# A minibinder against bacterial acylphosphatase

The starting design was an 89-residue minibinder that laid its third and fourth helices against a bacterial acylphosphatase.

Target: MPELTETRRAFRIHGRVQGVGFRMWTYRTASELGLRGTVRNMPDGTVEVVAAGPLEALDRLRTLLHEGPPAAEVARVDETEPPAGDLPAGFEIR

Starting binder: SKKEKIEEEKEKAKELIKKGIKKAKERGDKEAVKVFKEMYEVVSKENPDVEKIKELFERAFKVVLKSGYNESYIYAFDNLLNVLDVLEQ

Here is the predicted structure of the unmutated complex.
């Protein structure tokens, strides 16, 4: 079925979030929600998530990002300006 | 220094990859054992081969998926990527 609306959102995850399996957890979570996009570690110690899809799936992802995988300690999730450019057709770890 | 950061990430990765190898052996997962041992070897080198790490990233990703997202596999995989991140900074 063609998508009626696709929205792009970006999030920056702060806390003890690198080296704890956050990228793979995000890949799994976003893929299960039917979202496309990317996740990567940032040099400043945060995790960047860019996701595109239905608003309900994006809202669900935002909520789940506050929890993260079991070993993570998420201090804050900021919604940020999504980068311009093409996103992958599925969800990718970068 | 950047060299100290690289050595710190390499030592963390070696520890987590060894735990991944142990778990893969306990599960009888021969493919994972092979991939994780190659990961251990490459990150143990004084100057890890970035292109080899990228190849191993692709193989390790598949192994993690096949494992049903085993946590020890995930940590080994994630820490290999941390070494790649710091080498490419």
């Amino acid at each position: 079925m063609p998508e009626l609306t696709e929205t792009r959102r970006a999030f920056r995850i702060h806390g003890r979030v690198q080296g704890v399996g956050f990228r793979m957890w995000t890949y799994r979570t976003a893929s299960e929600l039917g979202l496309r996009g990317t996740v990567r570690n940032m040099p400043d110690g945060t995790v960047e998530v860019v996701a595109a899809g239905p608003l309900e799936a994006l809202d669900r992802l935002r909520t789940l990002l506050h929890e993260g995988p079991p070993a993570a300690e998420v201090a804050r999730v900021d919604e940020t300006e999504p980068p311009a450019g093409d996103l992958p057709a599925g969800f990718e770890i970068r | 220094s950047k060299k100290e950061k690289i050595e710190e990430e390499k030592e963390k990765a070696k520890e987590l990859i060894k735990k991944g190898i142990k778990k893969a052996k306990e599960r009888g997962d021969k493919e994972a054992v092979k991939v994780f041992k190659e990961m251990y070897e490459v990150v143990s080198k004084e100057n890890p081969d970035v292109e080899k790490i990228k190849e191993l990233f692709e193989r390790a990703f598949k192994v993690v998926l096949k494992s049903g997202y085993n946590e020890s596999y995930i940590y080994a995989f994630d820490n290999l990527l941390n070494v790649l991140d710091v080498l490419e900074q």

Hydrophobic binder side chains gathered around the target's Met24, Tyr27 and Ile93, while polar ones on helix 4 met its Arg23, Asn41 and Gly19 to Gly21 loop. Every structure and binding outcome here was predicted by computation, not measured.

## Mutant 1

F61G, Y69H, F77Y and D85N changed three aromatics touching target Met24 and an aspartate paired with target Arg23. In the model, they appeared to leave the binder far worse at binding. No reliable pose emerged; losing both a ring and a charge may have contributed.

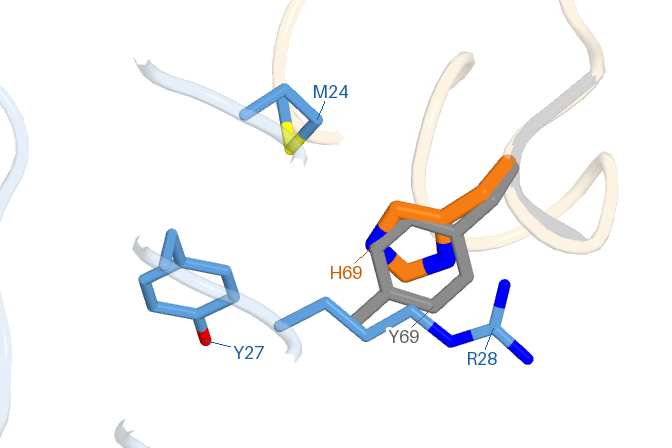
Y69H overlaid on the earlier pose, with the old side chain gray, the new orange, and target Met24, Tyr27 and Arg28 blue. Here and below, any dashes link polar atoms that lie close in one sampled model; the text counts only contacts that most of the models share.

## Mutant 2

V64I and Y69R replaced two residues resting on target Met24, the tyrosine also reaching target Arg28. The pair was predicted to underperform the starting design badly. Its placement was uncertain, but crowding at Met24 or repulsion from Arg28 seemed plausible.

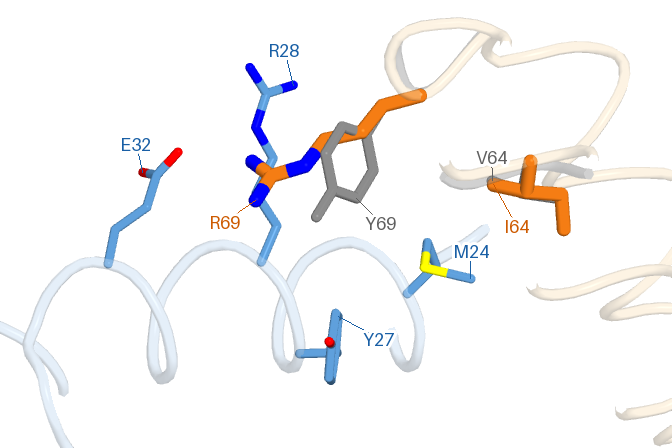
Y69R and V64I overlaid on the earlier pose, beside target Met24, Tyr27, Arg28 and Glu32.

## Mutant 3

F57R replaced a helix 3 ring lying against target Ile93, and N79H a helix 4 residue grazing target Gly19. Predicted binding went up, making this the incumbent, the design on which further mutations were made. Arg57 held no steady contact and His79 still only grazed Gly19, so the contacts did not explain the gain.

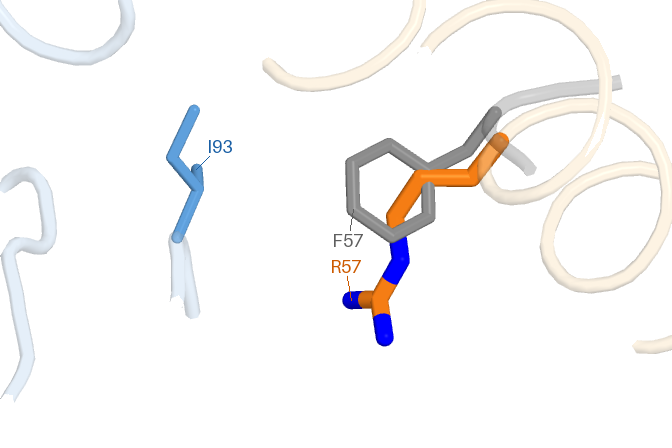
F57R beside target Ile93.

## Mutant 4

R57H, F61I, Y69F and L81T changed the free arginine, two aromatics on target Met24 and a leucine against target Arg23. With these installed, the binder was expected to prove far inferior. Yet His57 reached target Ile93, Phe69 added target Trp25, and the old partners remained. Perhaps the smaller Ile61 and Thr81 fitted less snugly.

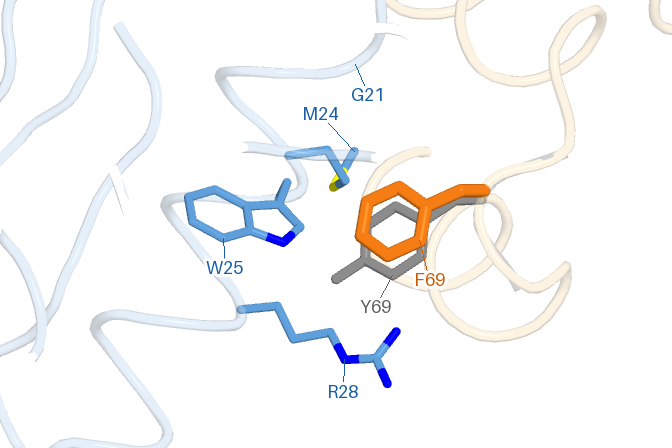
Y69F, with the old binder overlaid on the new pose, near target Gly21, Met24, Trp25 and Arg28.

## Mutant 5

Y69D and F77W altered contacts with target Met24, H79Y a light touch on target Gly19, and D85W a salt bridge to target Arg23. The modelled association seemed to deteriorate sharply, leaving no dependable pose. Three larger side chains may have overcrowded helix 4.

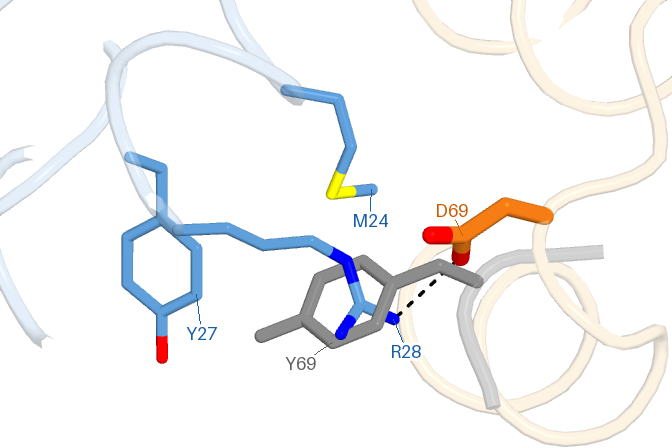
Y69D near target Met24, Tyr27 and Arg28.

## Mutant 6

K23E in binder helix 1 and E71P in helix 4 changed residues without steady target contacts. This mutant was predicted to bind more tightly and became the incumbent. Neither new residue engaged the target, but binder Asp78 and His79 gained hydrogen bonds to the backbone of target Val20 and Gly19, respectively. Proline often suits a helix's first turn and might have steadied helix 4, though neither mutation was tested alone.

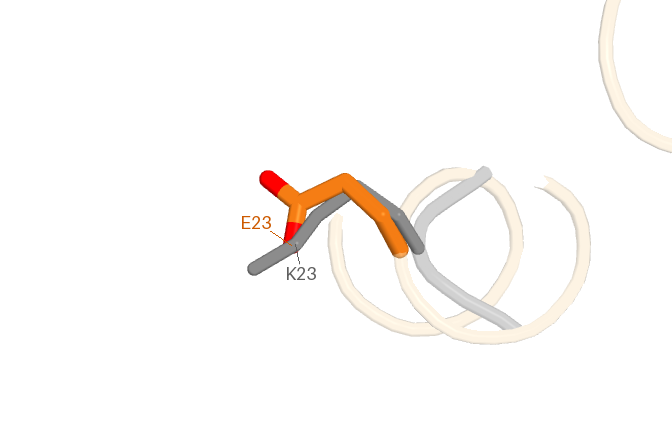
K23E, with no target residue close enough to draw.

## Mutant 7

F61G removed the ring touching target Met24, Tyr27 and Ile93, while S72E changed a residue with no regular partner. The model suggested much poorer binding and offered no trustworthy pose. Glycine probably left a hydrophobic gap and loosened helix 3, although Glu72 could have contributed.

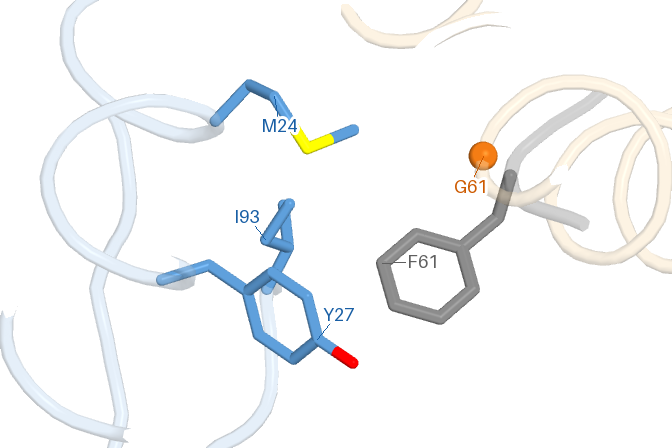
F61G among target Met24, Tyr27 and Ile93.

## Mutant 8

F61Y, V64P and F77L altered the cluster around target Met24; N82H replaced an asparagine hydrogen-bonded to target Arg23 and Asn41. In prediction, the set fell far behind the incumbent and could not be placed reliably. Proline within helix 3 was one suspect, since it interrupts backbone hydrogen bonding.

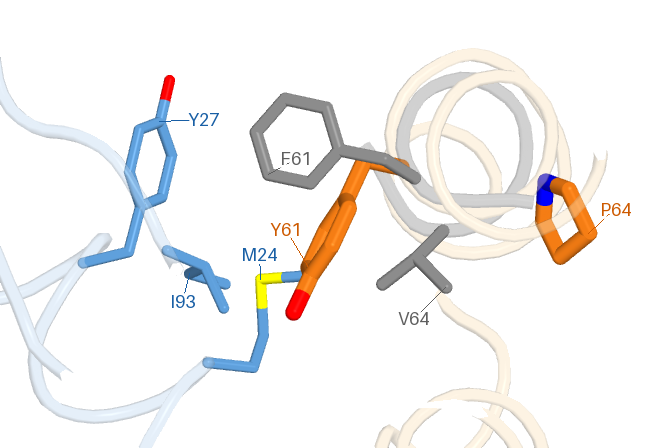
F61Y and V64P overlaid on the earlier pose, beside target Met24, Tyr27 and Ile93.

## Mutant 9

V64I and L65S changed helix 3 neighbours touching target Met24 and Tyr27, respectively. Computed binding went down steeply, with no clear pose. Serine would cover Tyr27 poorly, and V64I had now featured in two large losses, hinting at limited room without proving it.

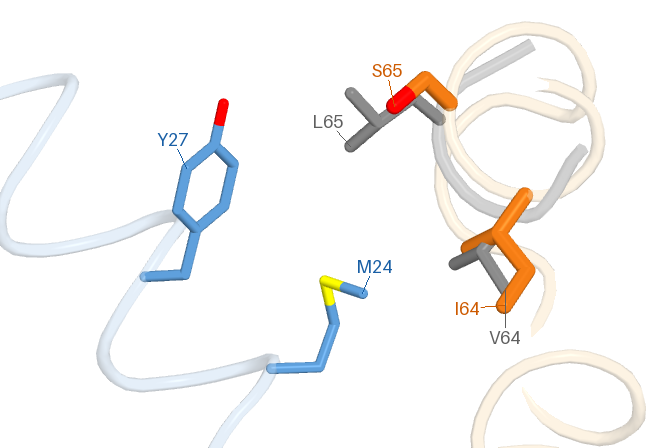
V64I and L65S overlaid on the earlier pose, beside target Met24 and Tyr27.

## Mutant 10

F61Y added a hydroxyl to the ring on the target's hydrophobic patch. D78I replaced an aspartate that bonded to the target's Gly19, Val20 and Gly21 backbone and paired with its Arg23. The result was predicted to be a much inferior binder, of uncertain placement. A likely cause was that isoleucine offers neither charge nor side-chain hydrogen bonds.

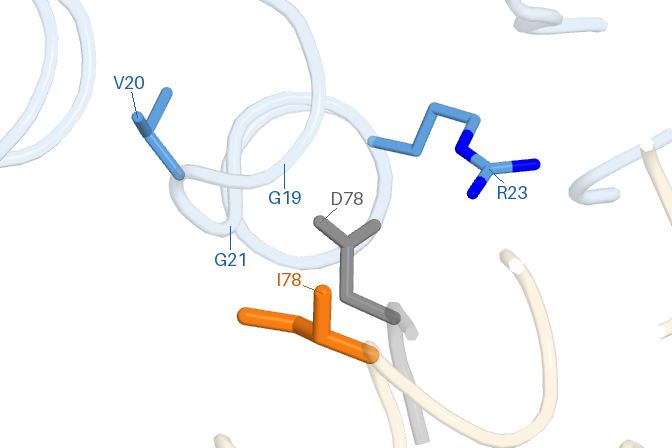
D78I near target Gly19, Val20, Gly21 and Arg23.

## Mutant 11

L65F, Y75I, F77N and D78N changed residues touching target Tyr27, Val20, Met24 and Arg23, respectively. The computed association seemed to weaken greatly, and no convincing pose formed. Plausibly, Asn77 was too polar for the hydrophobic patch and Asn78 lacked a useful charge.

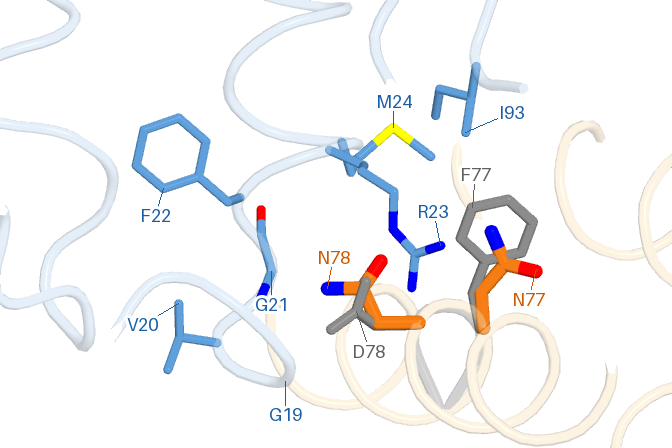
D78N and F77N overlaid on the earlier pose, beside target Gly19 through Met24 and Ile93.

## Mutant 12

F61D put an acid in place of the ring on target Met24, and D78K reversed the charge facing target Arg23. This mutant was predicted to bind far less tightly than the incumbent. Its pose was unresolved, but burying a carboxylate and bringing two positive charges together were both probably costly.

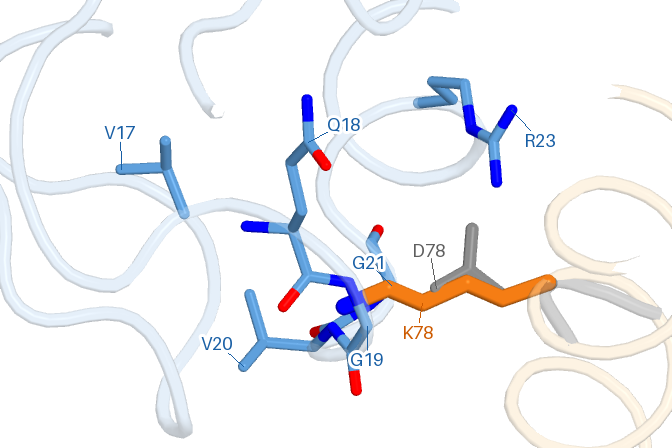
D78K overlaid on the earlier pose, beside target Val17 through Gly21 and Arg23.

## Mutant 13

F61I and Y69W changed two aromatics on target Met24, while D78Y and D85E changed both acids paired with target Arg23. In the model, the binder appeared far worse at binding, with no settled placement. Tyrosine may have been too bulky for the loop where aspartate had nestled.

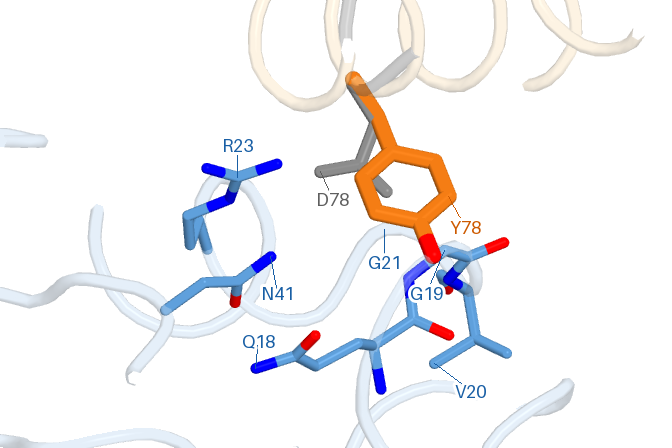
D78Y overlaid on the earlier pose, beside target Gln18 through Gly21, Arg23 and Asn41.

## Mutant 14

N47E and V86L changed residues without steady contacts, Y69G removed the loop ring on target Met24 and Arg28, and N82I removed the amide bonded to target Arg23 and Asn41. The set roughly matched the incumbent in predicted binding and was not kept. Gly69 and Ile82 only brushed the target, while binder His79 settled against its Gly19. Apparently Tyr69 and Asn82 were dispensable, unless the other changes compensated.

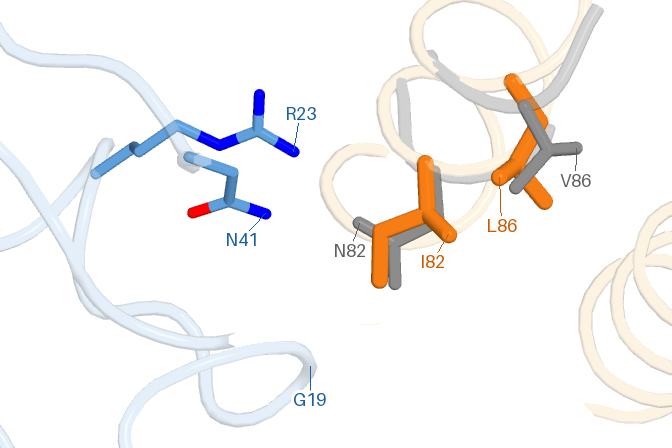
N82I and V86L near target Gly19, Arg23 and Asn41.

## Mutant 15

N82Q lengthened that same amide facing target Arg23 and Asn41, while K3E, E46K and V86A changed residues lacking steady partners. Predicted binding rose, and this became the incumbent. Gln82 kept both hydrogen-bond partners and, like binder His79, now leaned on target Gly19; binder Asp85 gained a hydrogen bond to target Asn41. Glutamine's reach may have helped, though its effect was not isolated.

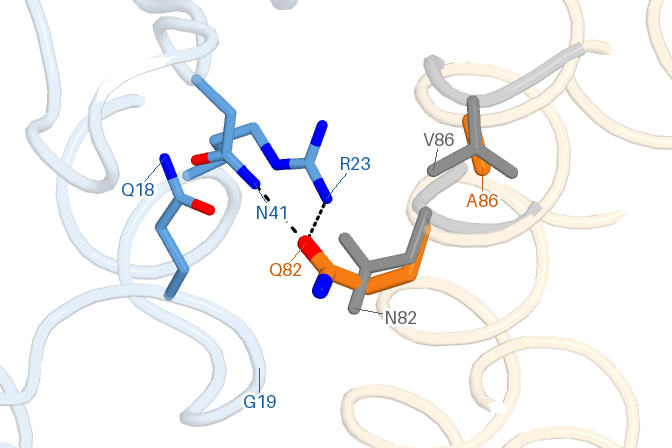
N82Q and V86A near target Gln18, Gly19, Arg23 and Asn41.

## Mutant 16

E23K and A76L changed binder residues with no lasting contacts; H79L and Q82D replaced two lying on target Gly19. With these installed, the binder was expected to prove far weaker. Asp82 formed a salt bridge with target Arg23, and binder Arg57 and Leu81 reached target Ile93. However, Leu79 disengaged, and binder Asp78 and Asp85 lost their respective hydrogen bonds to target Gly19 and Asn41. The new contacts seemingly could not replace that network.

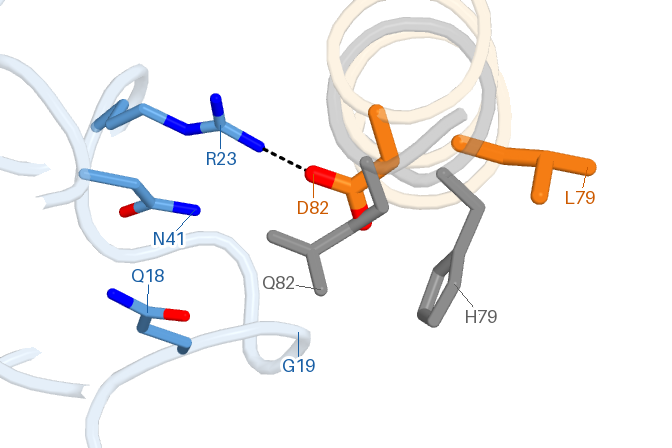
Q82D and H79L near target Gln18, Gly19, Arg23 and Asn41.

## What this target wants

The best design was mutant 15, carrying K3E, K23E, E46K, F57R, E71P, N79H, N82Q and V86A. It was predicted to bind far better than the start, with a confidently modelled interface.

Final binder: SKEEKIEEEKEKAKELIKKGIKEAKERGDKEAVKVFKEMYEVVSKKNPDVEKIKELRERAFKVVLKSGYNPSYIYAFDHLLQVLDALEQ

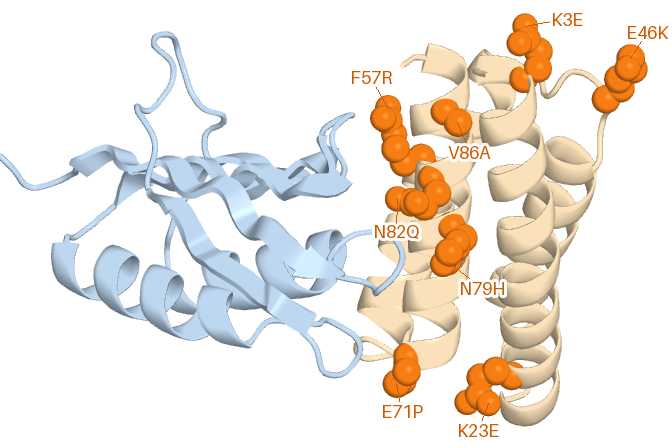
The final complex, with the target pale blue, the binder pale orange and side chains changed from the start as orange spheres.

The predictions favored hydrophobic cover for the target's Met24, Tyr27 and Ile93, supplied by binder Phe61, Val64, Leu65, Ile74 and Phe77. Binder Tyr75 and Leu81 extended that packing to target Val20 and Arg23.

They also favored a polar network along binder helix 4: a small acid at 78 for the target's loop backbone and Arg23, histidine at 79 for its Gly19, and glutamine at 82 with aspartate at 85 for its Arg23 and Asn41. Rings at binder positions 57 and 69 appeared optional.

Combinations that shrank, crowded or added polarity to the helical hydrophobic cluster, or replaced Asp78, were disfavored, although mutations always came in groups and individual blame remained an inference. Every predicted gain preserved that core and changed residues around it or farther away.